A phenylalanine set among lysines marks the site studied here, on the DUF86 domain-containing protein from Bacillota. The binder is an 85-residue minibinder. All structures and binding effects described below were computed from models; none was measured.

Target sequence: MYGRCDDINNLNIDLLQQKSTDIIYARKLLNKYAKIPIRAFLADETVISAANYQLIVAIEAAQNICNHLAARVAKKAPTSYSDCYLILRDEGIISDELGSSLAKMAKFRNLLVHKYGNIDNAIVYNIISSGQLDYFNLFLEAVKKLVEE

Starting binder sequence: DEEEELDELIIKIAEAMLFNGDATDEEWERFFKIAKSDADYVVEVLRSRGYSENDISFAMAFAAVGQEEWEENGGSSEAIKEFLQ

Backbone model:
């Protein structure tokens, strides 16, 4: 039974590392798609599907990290996907800007999963090509800082 | 005047979608009519008020899906709020 580091007051380092790796890999692929000119991107249903999938992977991995930190550090249960990031912001774990941006990404994940086909793919392209994905890096930096404490 | 009132409505709905602000069913209905008839105007208002291009992109994505939820649920803002949780 021992060998886990996920008791109520300790961070699960293996979970954090696994989900961080998922985010890094998804971002690598999304950055590749973001270099495709927008007209070529919008014409390629295979690339669009891959971008949507990898964006969901990154958002869900970040959400898993957030839920873990909310439970173990903040000792609070989020009421929604987006609320989780506001909890971390209110606890001072992440900045106001980072919390707001990740909360909006969490809301956007609902659209990607539940309303696929109703999303304007130009919006997906703008999100992956406009620096919004850099907030994932800032989030992982905040997680590293917290683990090193 | 009427244009200032329309701009204030657009901002109120954008805050509801992006930052969990509140709006009435009548305000949501008025917003959806504007967004359907003149989406470029909505974007221009948000840009002029200092919303980032990413926030505008989120707002327009949420508005498009929110309109579908509104129509499917008989004009209820509660369905939109639940979807955007």
């Amino acid at each position: 039974m021992y060998g886990r580091c996920d008791d109520i007051n300790n961070l699960n380092i293996d979970l954090l590392q696994q989900k961080s790796t998922d985010i890094i890999y998804a971002r690598k692929l999304l950055n590749k798609y973001a270099k495709i000119p927008i007209r070529a991107f919008l014409a390629d249903e295979t690339v669009i599907s891959a971008a949507n999938y990898q964006l969901i992977v990154a958002i869900e991995a970040a959400q898993n990290i957030c839920n873990h930190l909310a439970a173990r550090v903040a000792k609070k249960a989020p009421t929604s996907y987006s609320d989780c990031y506001l909890i971390l912001r209110d606890e001072g774990i992440i900045s106001d800007e980072l919390g707001s941006s990740l909360a909006k990404m969490a809301k956007f994940r609902n659209l990607l999963v539940h309303k696929y086909g109703n999303i304007d793919n130009a919006i997906v392209y703008n999100i992956i090509s406009s620096g919004q994905l850099d907030y994932f890096n800032l989030f992982l930096e905040a997680v590293k800082k917290l683990v090193e404490e | 005047d009427e244009e200032e009132e329309l701009d204030e409505l657009i901002i109120k709905i954008a805050e509801a979608m992006l930052f969990n602000g509140d709006a009435t069913d009548e305000e949501w209905e008025r917003f959806f009519k504007i967004a359907k008839s003149d989406a470029d105007y909505v974007v221009e208002v948000l840009r002029s008020r200092g919303y980032s291009e990413n926030d505008i992109s989120f707002a327009m994505a949420f508005a498009a899906v929110g309109q579908e939820e509104w129509e499917e649920n008989g004009g209820s803002s509660e369905a939109i709020k639940e979807f955007l949780q």

The phenylalanine is F108 of the target, and the lysines around it are K104, K107 and K115. In the starting design, helix 4 of the binder crossed this surface. F58 and F62 packed against target F108, D55 formed a salt bridge with target K104, and E69 and E72 formed salt bridges with target K115. Near the end of the binder, the backbones of F83 and Q85 hydrogen-bonded to target N110. Substitutions were tried one mutant at a time, each on the best design so far.

F19W, in the loop after helix 1 of the binder: predicted binding was far down against the starting design, which remained the best design so far. F19 had made only slight contact with target S100, K104 and K107. With tryptophan, the model gave no placement reliable enough to read, so the contacts do not explain the loss.

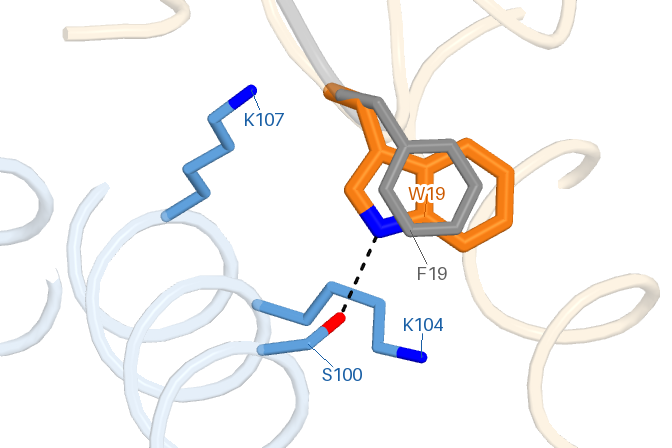
Close-up of F19W, with the old side chain in gray, the new one in orange and target residues S100, K104 and K107 in blue. The close-ups each come from a single predicted structure, whose polar contacts are dashed; the text goes by what most predictions agree on, which may be fewer bonds.

The predicted outcome of L84W, in helix 5 of the binder, was a loss of binding to the target, and the starting design was kept. L84 had only brushed target K107. W84 gained a backbone hydrogen bond to target N110, but E69 no longer packed on target K115 and E72 lost its salt bridge with that lysine. The much larger side chain may have disturbed these neighbors.

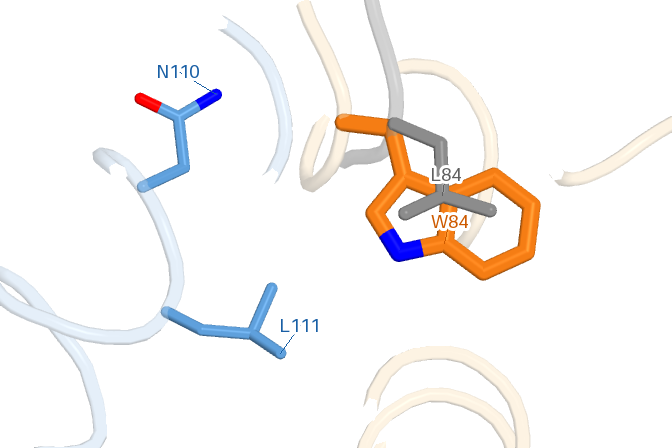
Close-up of L84W, with target residues N110 and L111.

The thing to know about V65G, in helix 4 of the binder, was that it was predicted to strengthen the interaction with the target; it became the best design so far. V65 had packed on target L111 and K115, whereas G65 made no steady contact. The gain therefore came despite lost packing, and the contacts do not explain it.

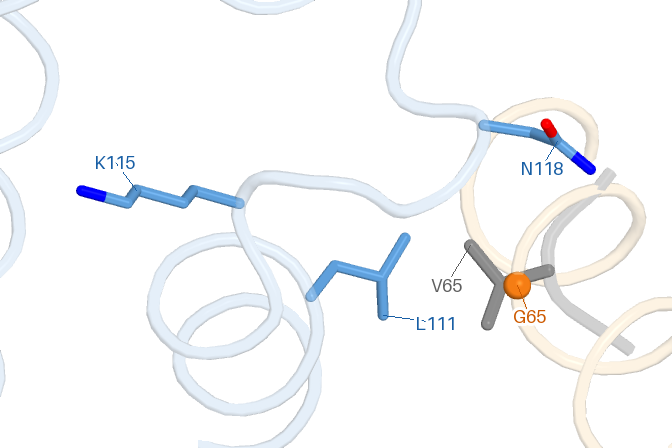
Close-up of V65G, with target residues L111, K115 and N118.

Following S57Q + A61S, both in helix 4 of the binder, the target was predicted to be bound worse than by the best design so far, which was retained. Q57 packed on target I123 and hydrogen-bonded to target N126, where S57 had made only light contact. S61 lost the firm packing of A61 on target F108 and I123. Binder F58 also stopped packing on target M105 and Q132. The small polar serine may have suited the nonpolar surface poorly, but the two substitutions were not separated.

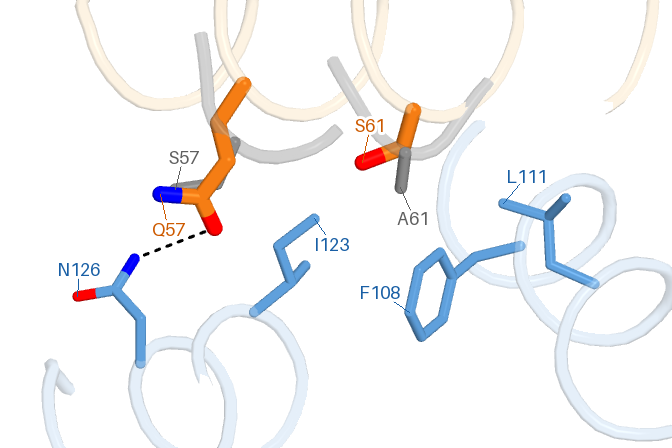
Close-up of A61S and S57Q, with target residues F108, L111, I123 and N126.

The F62L mutant, changed in helix 4 of the binder, probably bound much less strongly, according to the prediction, and was not carried forward. F62 had packed on target K107, F108 and L111; L62 kept K107 and L111 but lost F108. Nearby, A61 lost its packing on target I123. Losing an aromatic ring beside the aromatic F108 is a likely reason.

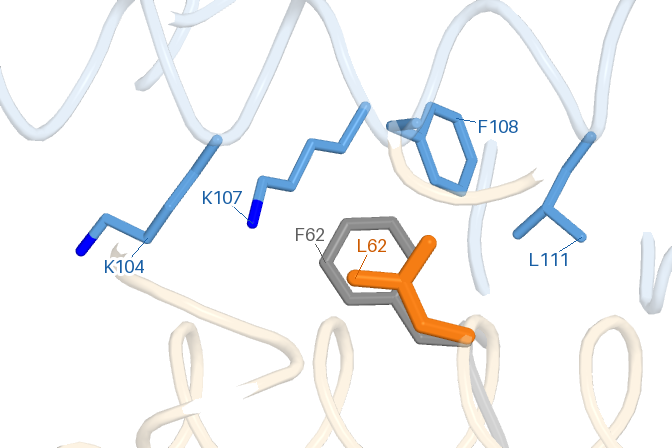
Close-up of F62L, with target residues K104, K107, F108 and L111.

Binding of the binder to the target, given F58L in helix 4, was predicted to drop sharply, and the best design so far stayed in place. F58 had packed on target K104, M105, F108, I127 and Q132, the broadest set of contacts made by any binder residue. With leucine, no dependable placement was obtained, so the new contacts cannot be read. The smaller, nonaromatic side chain may have been unable to fill the same space.

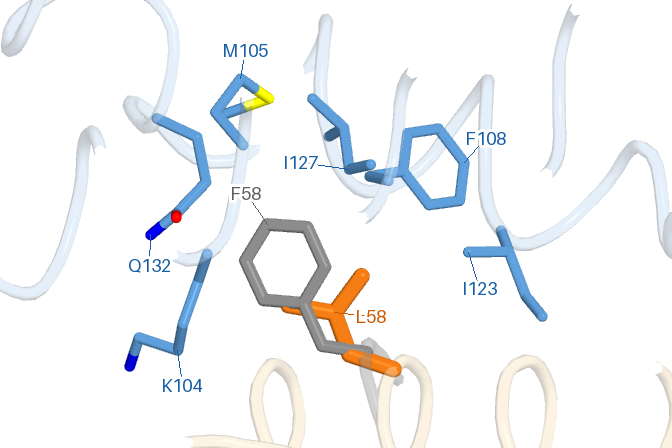
Close-up of F58L, with target residues K104, M105, F108, I123, I127 and Q132.

F83L, in helix 5 of the binder: predicted binding was up against the best design so far, and this mutant replaced it. The backbone hydrogen bond to target N110 persisted. F83 had packed on target N110 and L111, while L83 packed on L111 and K115. Elsewhere, L18 gained packing on target K104, and the backbone of L84 gained a hydrogen bond to target K107. A smaller nonpolar side chain apparently sufficed here.

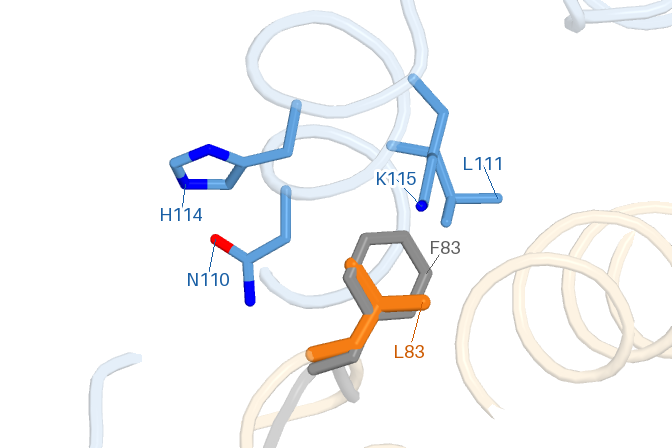
Close-up of F83L, with target residues N110, L111, H114 and K115.

The predicted outcome of E72K, in helix 4 of the binder, was a large loss of binding to the target, so the substitution was dropped. E72 had formed a salt bridge with target K115; K72 made no steady contact. Binder E68 lost its own salt bridge with the same lysine. Placing a positive charge near target K115, where a negative one had been, probably caused repulsion.

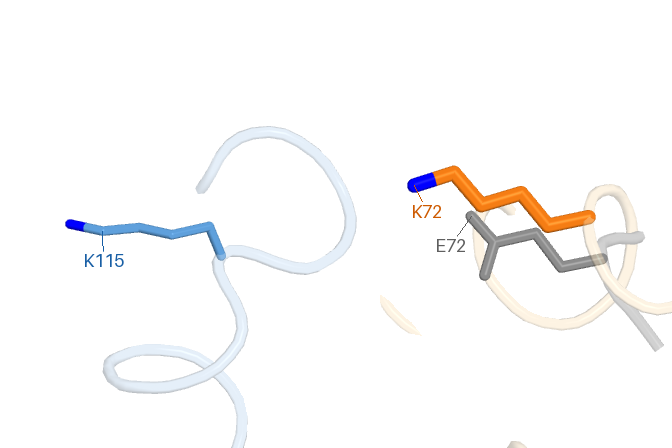
Close-up of E72K, with target residue K115.

The thing to know about A64R, in helix 4 of the binder, was that it was predicted to strengthen the interaction with the target, and it was carried forward. A64 had no steady contact. R64 packed on target N118 and hydrogen-bonded to both its side chain and its backbone, and binder E68 also came to pack on N118. A long polar side chain could plausibly reach this polar residue where alanine could not.

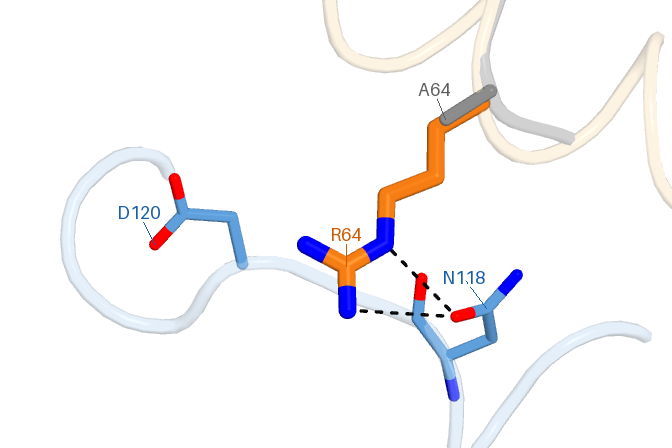
Close-up of A64R, with target residues N118 and D120.

Following N54F, in helix 4 of the binder, the target was predicted to be bound far worse than by the best design so far, which was unchanged. N54 had hydrogen-bonded to target N126, S130 and Q132; F54 instead packed on target I127 and Q132. Around it, D55 lost packing on target K104, F58 on M105 and A61 on F108. The bulky ring may have displaced these neighbors.

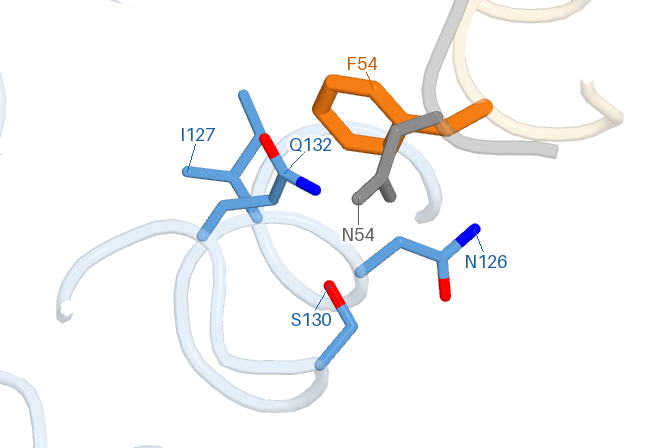
Close-up of N54F, with target residues N126, I127, S130 and Q132.

The N54V + S57D mutant, with both changes in helix 4 of the binder, probably bound more strongly, by prediction, and became the best design so far. V54 gave up the hydrogen bonds of N54 and packed only on target Q132. D57 packed on target I123 and hydrogen-bonded to target N126, both firmer contacts than S57 had made. The polar contact at N126 may have helped, but the gain cannot be assigned to either substitution.

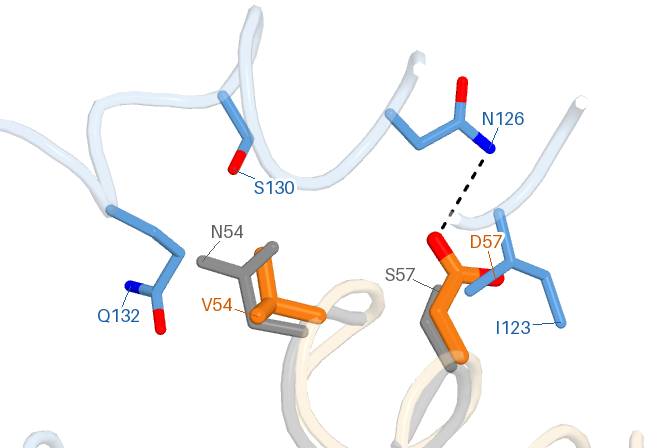
Close-up of N54V and S57D, with target residues I123, N126, S130 and Q132.

Binding of the binder to the target, given L84S in helix 5, was predicted to drop sharply, and the best design so far was kept. L84 had lightly touched target K107, N110 and L111; S84 only grazed S82 and K107. Binder L83 also lost its packing on target K115. A small polar side chain probably could not replace the nonpolar bulk of leucine.

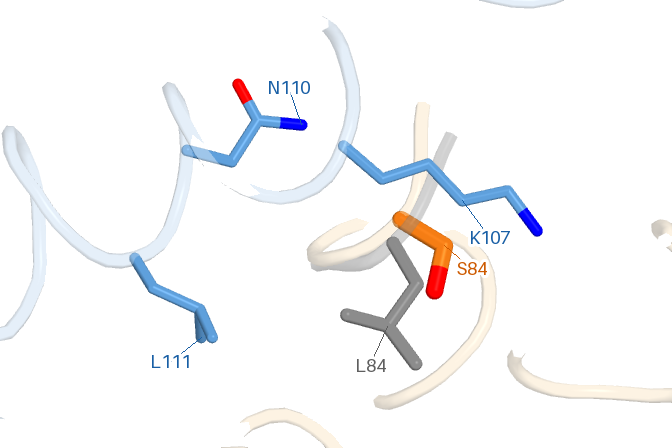
Close-up of L84S, with target residues K107, N110 and L111.

N20L, in the loop after helix 1 of the binder: predicted binding was down against the best design so far, and the substitution was set aside. N20 had made slight contact with target L86, while L20 packed on it. Binder R64 lost a hydrogen bond to target N118. The added nonpolar contact brought no predicted benefit, and the contacts do not clearly explain why.

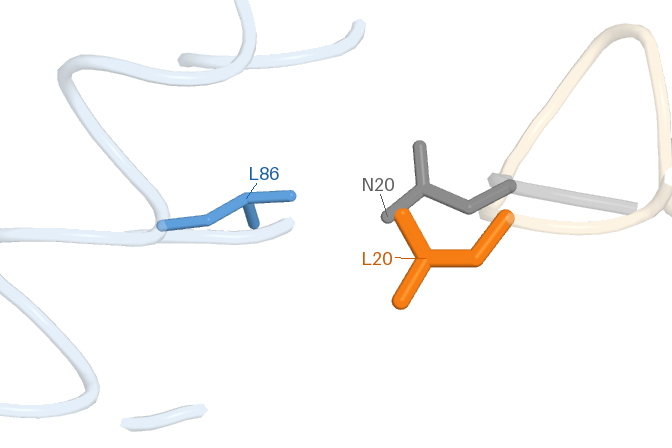
Close-up of N20L, with target residue L86.

The predicted outcome of E27D, in helix 2 of the binder, was no real change in binding to the target, and the best design so far stood. Neither E27 nor D27 made steady contact with the target. The substitution also kept the negative charge, consistent with a neutral result.

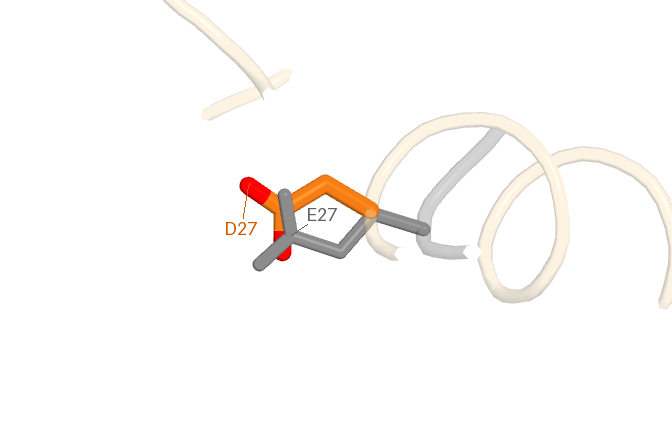
Close-up of E27D, with no target residue close enough to be drawn.

The thing to know about D55N + A61Q, both in helix 4 of the binder, was that it was predicted to weaken the interaction with the target; it was not adopted. N55 still packed on target K104 but lost the salt bridge of D55. Q61 kept packing on target F108 and I123, added L111 and I119, and hydrogen-bonded to the backbone of D120. Losing the negative charge opposite K104 may have outweighed these additions, although neither substitution was tested alone.

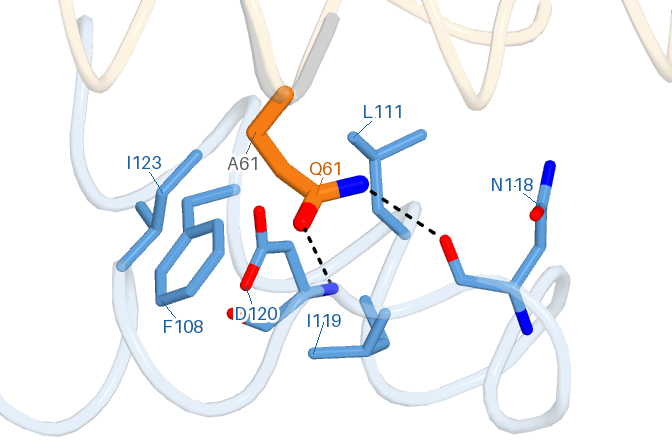
Close-up of A61Q, with target residues F108, L111, N118, I119, D120 and I123.

Following S77A, in helix 5 of the binder, the target was predicted to be bound about as well as by the best design so far, which was retained. Neither S77 nor A77 touched the target steadily. Binder R64 lost a hydrogen bond to target N118, without a predicted penalty.

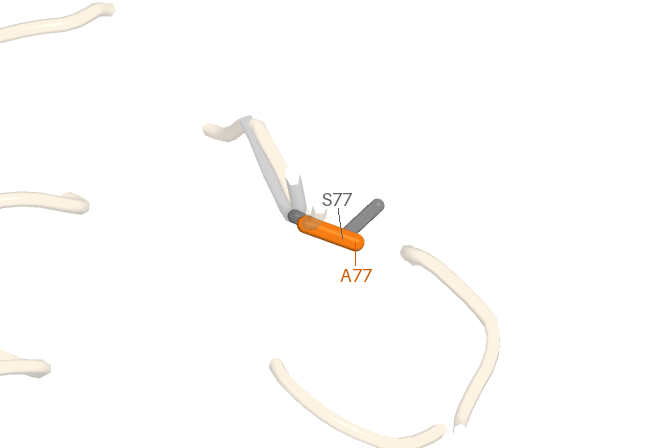
Close-up of S77A, with no target residue close enough to be drawn.

The N20D mutant, changed in the loop after helix 1 of the binder, probably bound about as strongly, by prediction, and did not displace the best design so far. N20 had lightly touched target L86; D20 lightly touched L86 and R89. Contact this slight may simply have had little influence.

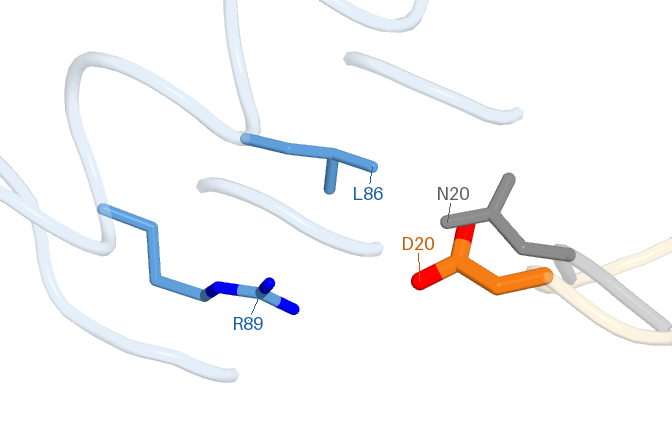
Close-up of N20D, with target residues L86 and R89.

Binding of the binder to the target, given N20D + V43A, was predicted to stay about level, and the best design so far remained. D20, in the loop, still only grazed target L86. At position 43, in helix 3, neither valine nor alanine made steady contact, in keeping with the small effect.

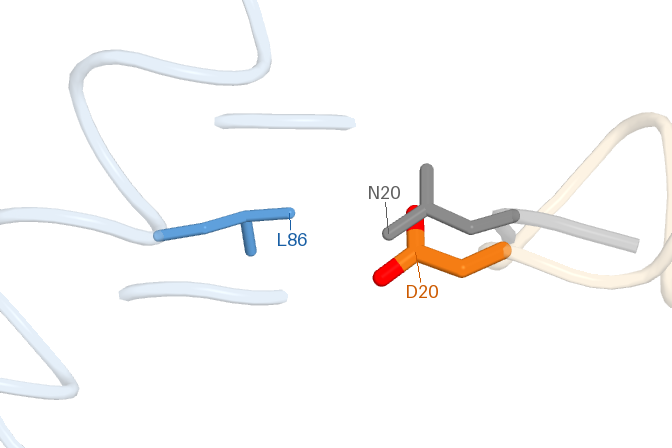
Close-up of N20D, with target residue L86.

F58Y, in helix 4 of the binder: predicted binding was about flat against the best design so far, which was kept. Y58 still packed on target K104, F108 and I127, losing only M105 from the contacts of F58. Retaining an aromatic ring probably preserved most of what this position contributed.

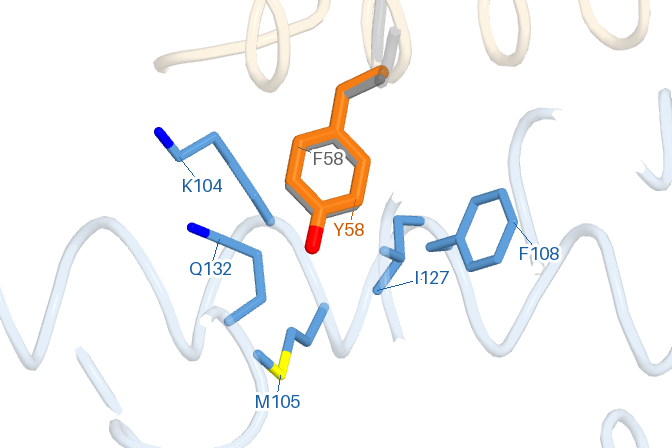
Close-up of F58Y, with target residues K104, M105, F108, I127 and Q132.

The best design overall was therefore the N54V + S57D mutant, which also carried V65G, F83L and A64R. It was predicted to bind far better than the starting design.

Final binder sequence: DEEEELDELIIKIAEAMLFNGDATDEEWERFFKIAKSDADYVVEVLRSRGYSEVDIDFAMAFARGGQEEWEENGGSSEAIKELLQ

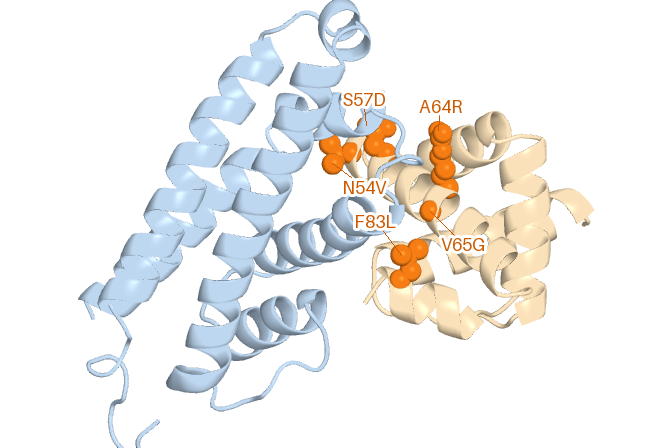
The whole final complex, with the target in pale blue, the binder in pale orange and the side chains that differ from the start as orange spheres.

The predictions favor a binder whose helix 4 sets aromatic side chains against target F108. Position 58 needs an aromatic ring: tyrosine was tolerated, leucine was not. Position 62 favored phenylalanine over leucine. Around these rings, the target's lysines call for negative charge. E72 faces K115, and a positive charge there should be avoided; D55 pairs with K104, although the case for keeping its charge rests on a mutant that also changed A61. Alanine at 61 was likewise favored only in paired tests.

At the edges, an arginine at 64 suits target N118. Valine at 54 and aspartate at 57 were favored together, with neither credited alone, while phenylalanine at 54 was strongly disfavored. In helix 5, leucine was favored over phenylalanine at 83, and over both tryptophan and serine at 84. Glycine was favored over valine at 65 for reasons the contacts do not show. In the loop after helix 1, tryptophan at 19 and leucine at 20 are best avoided, whereas aspartate at 20 made little difference.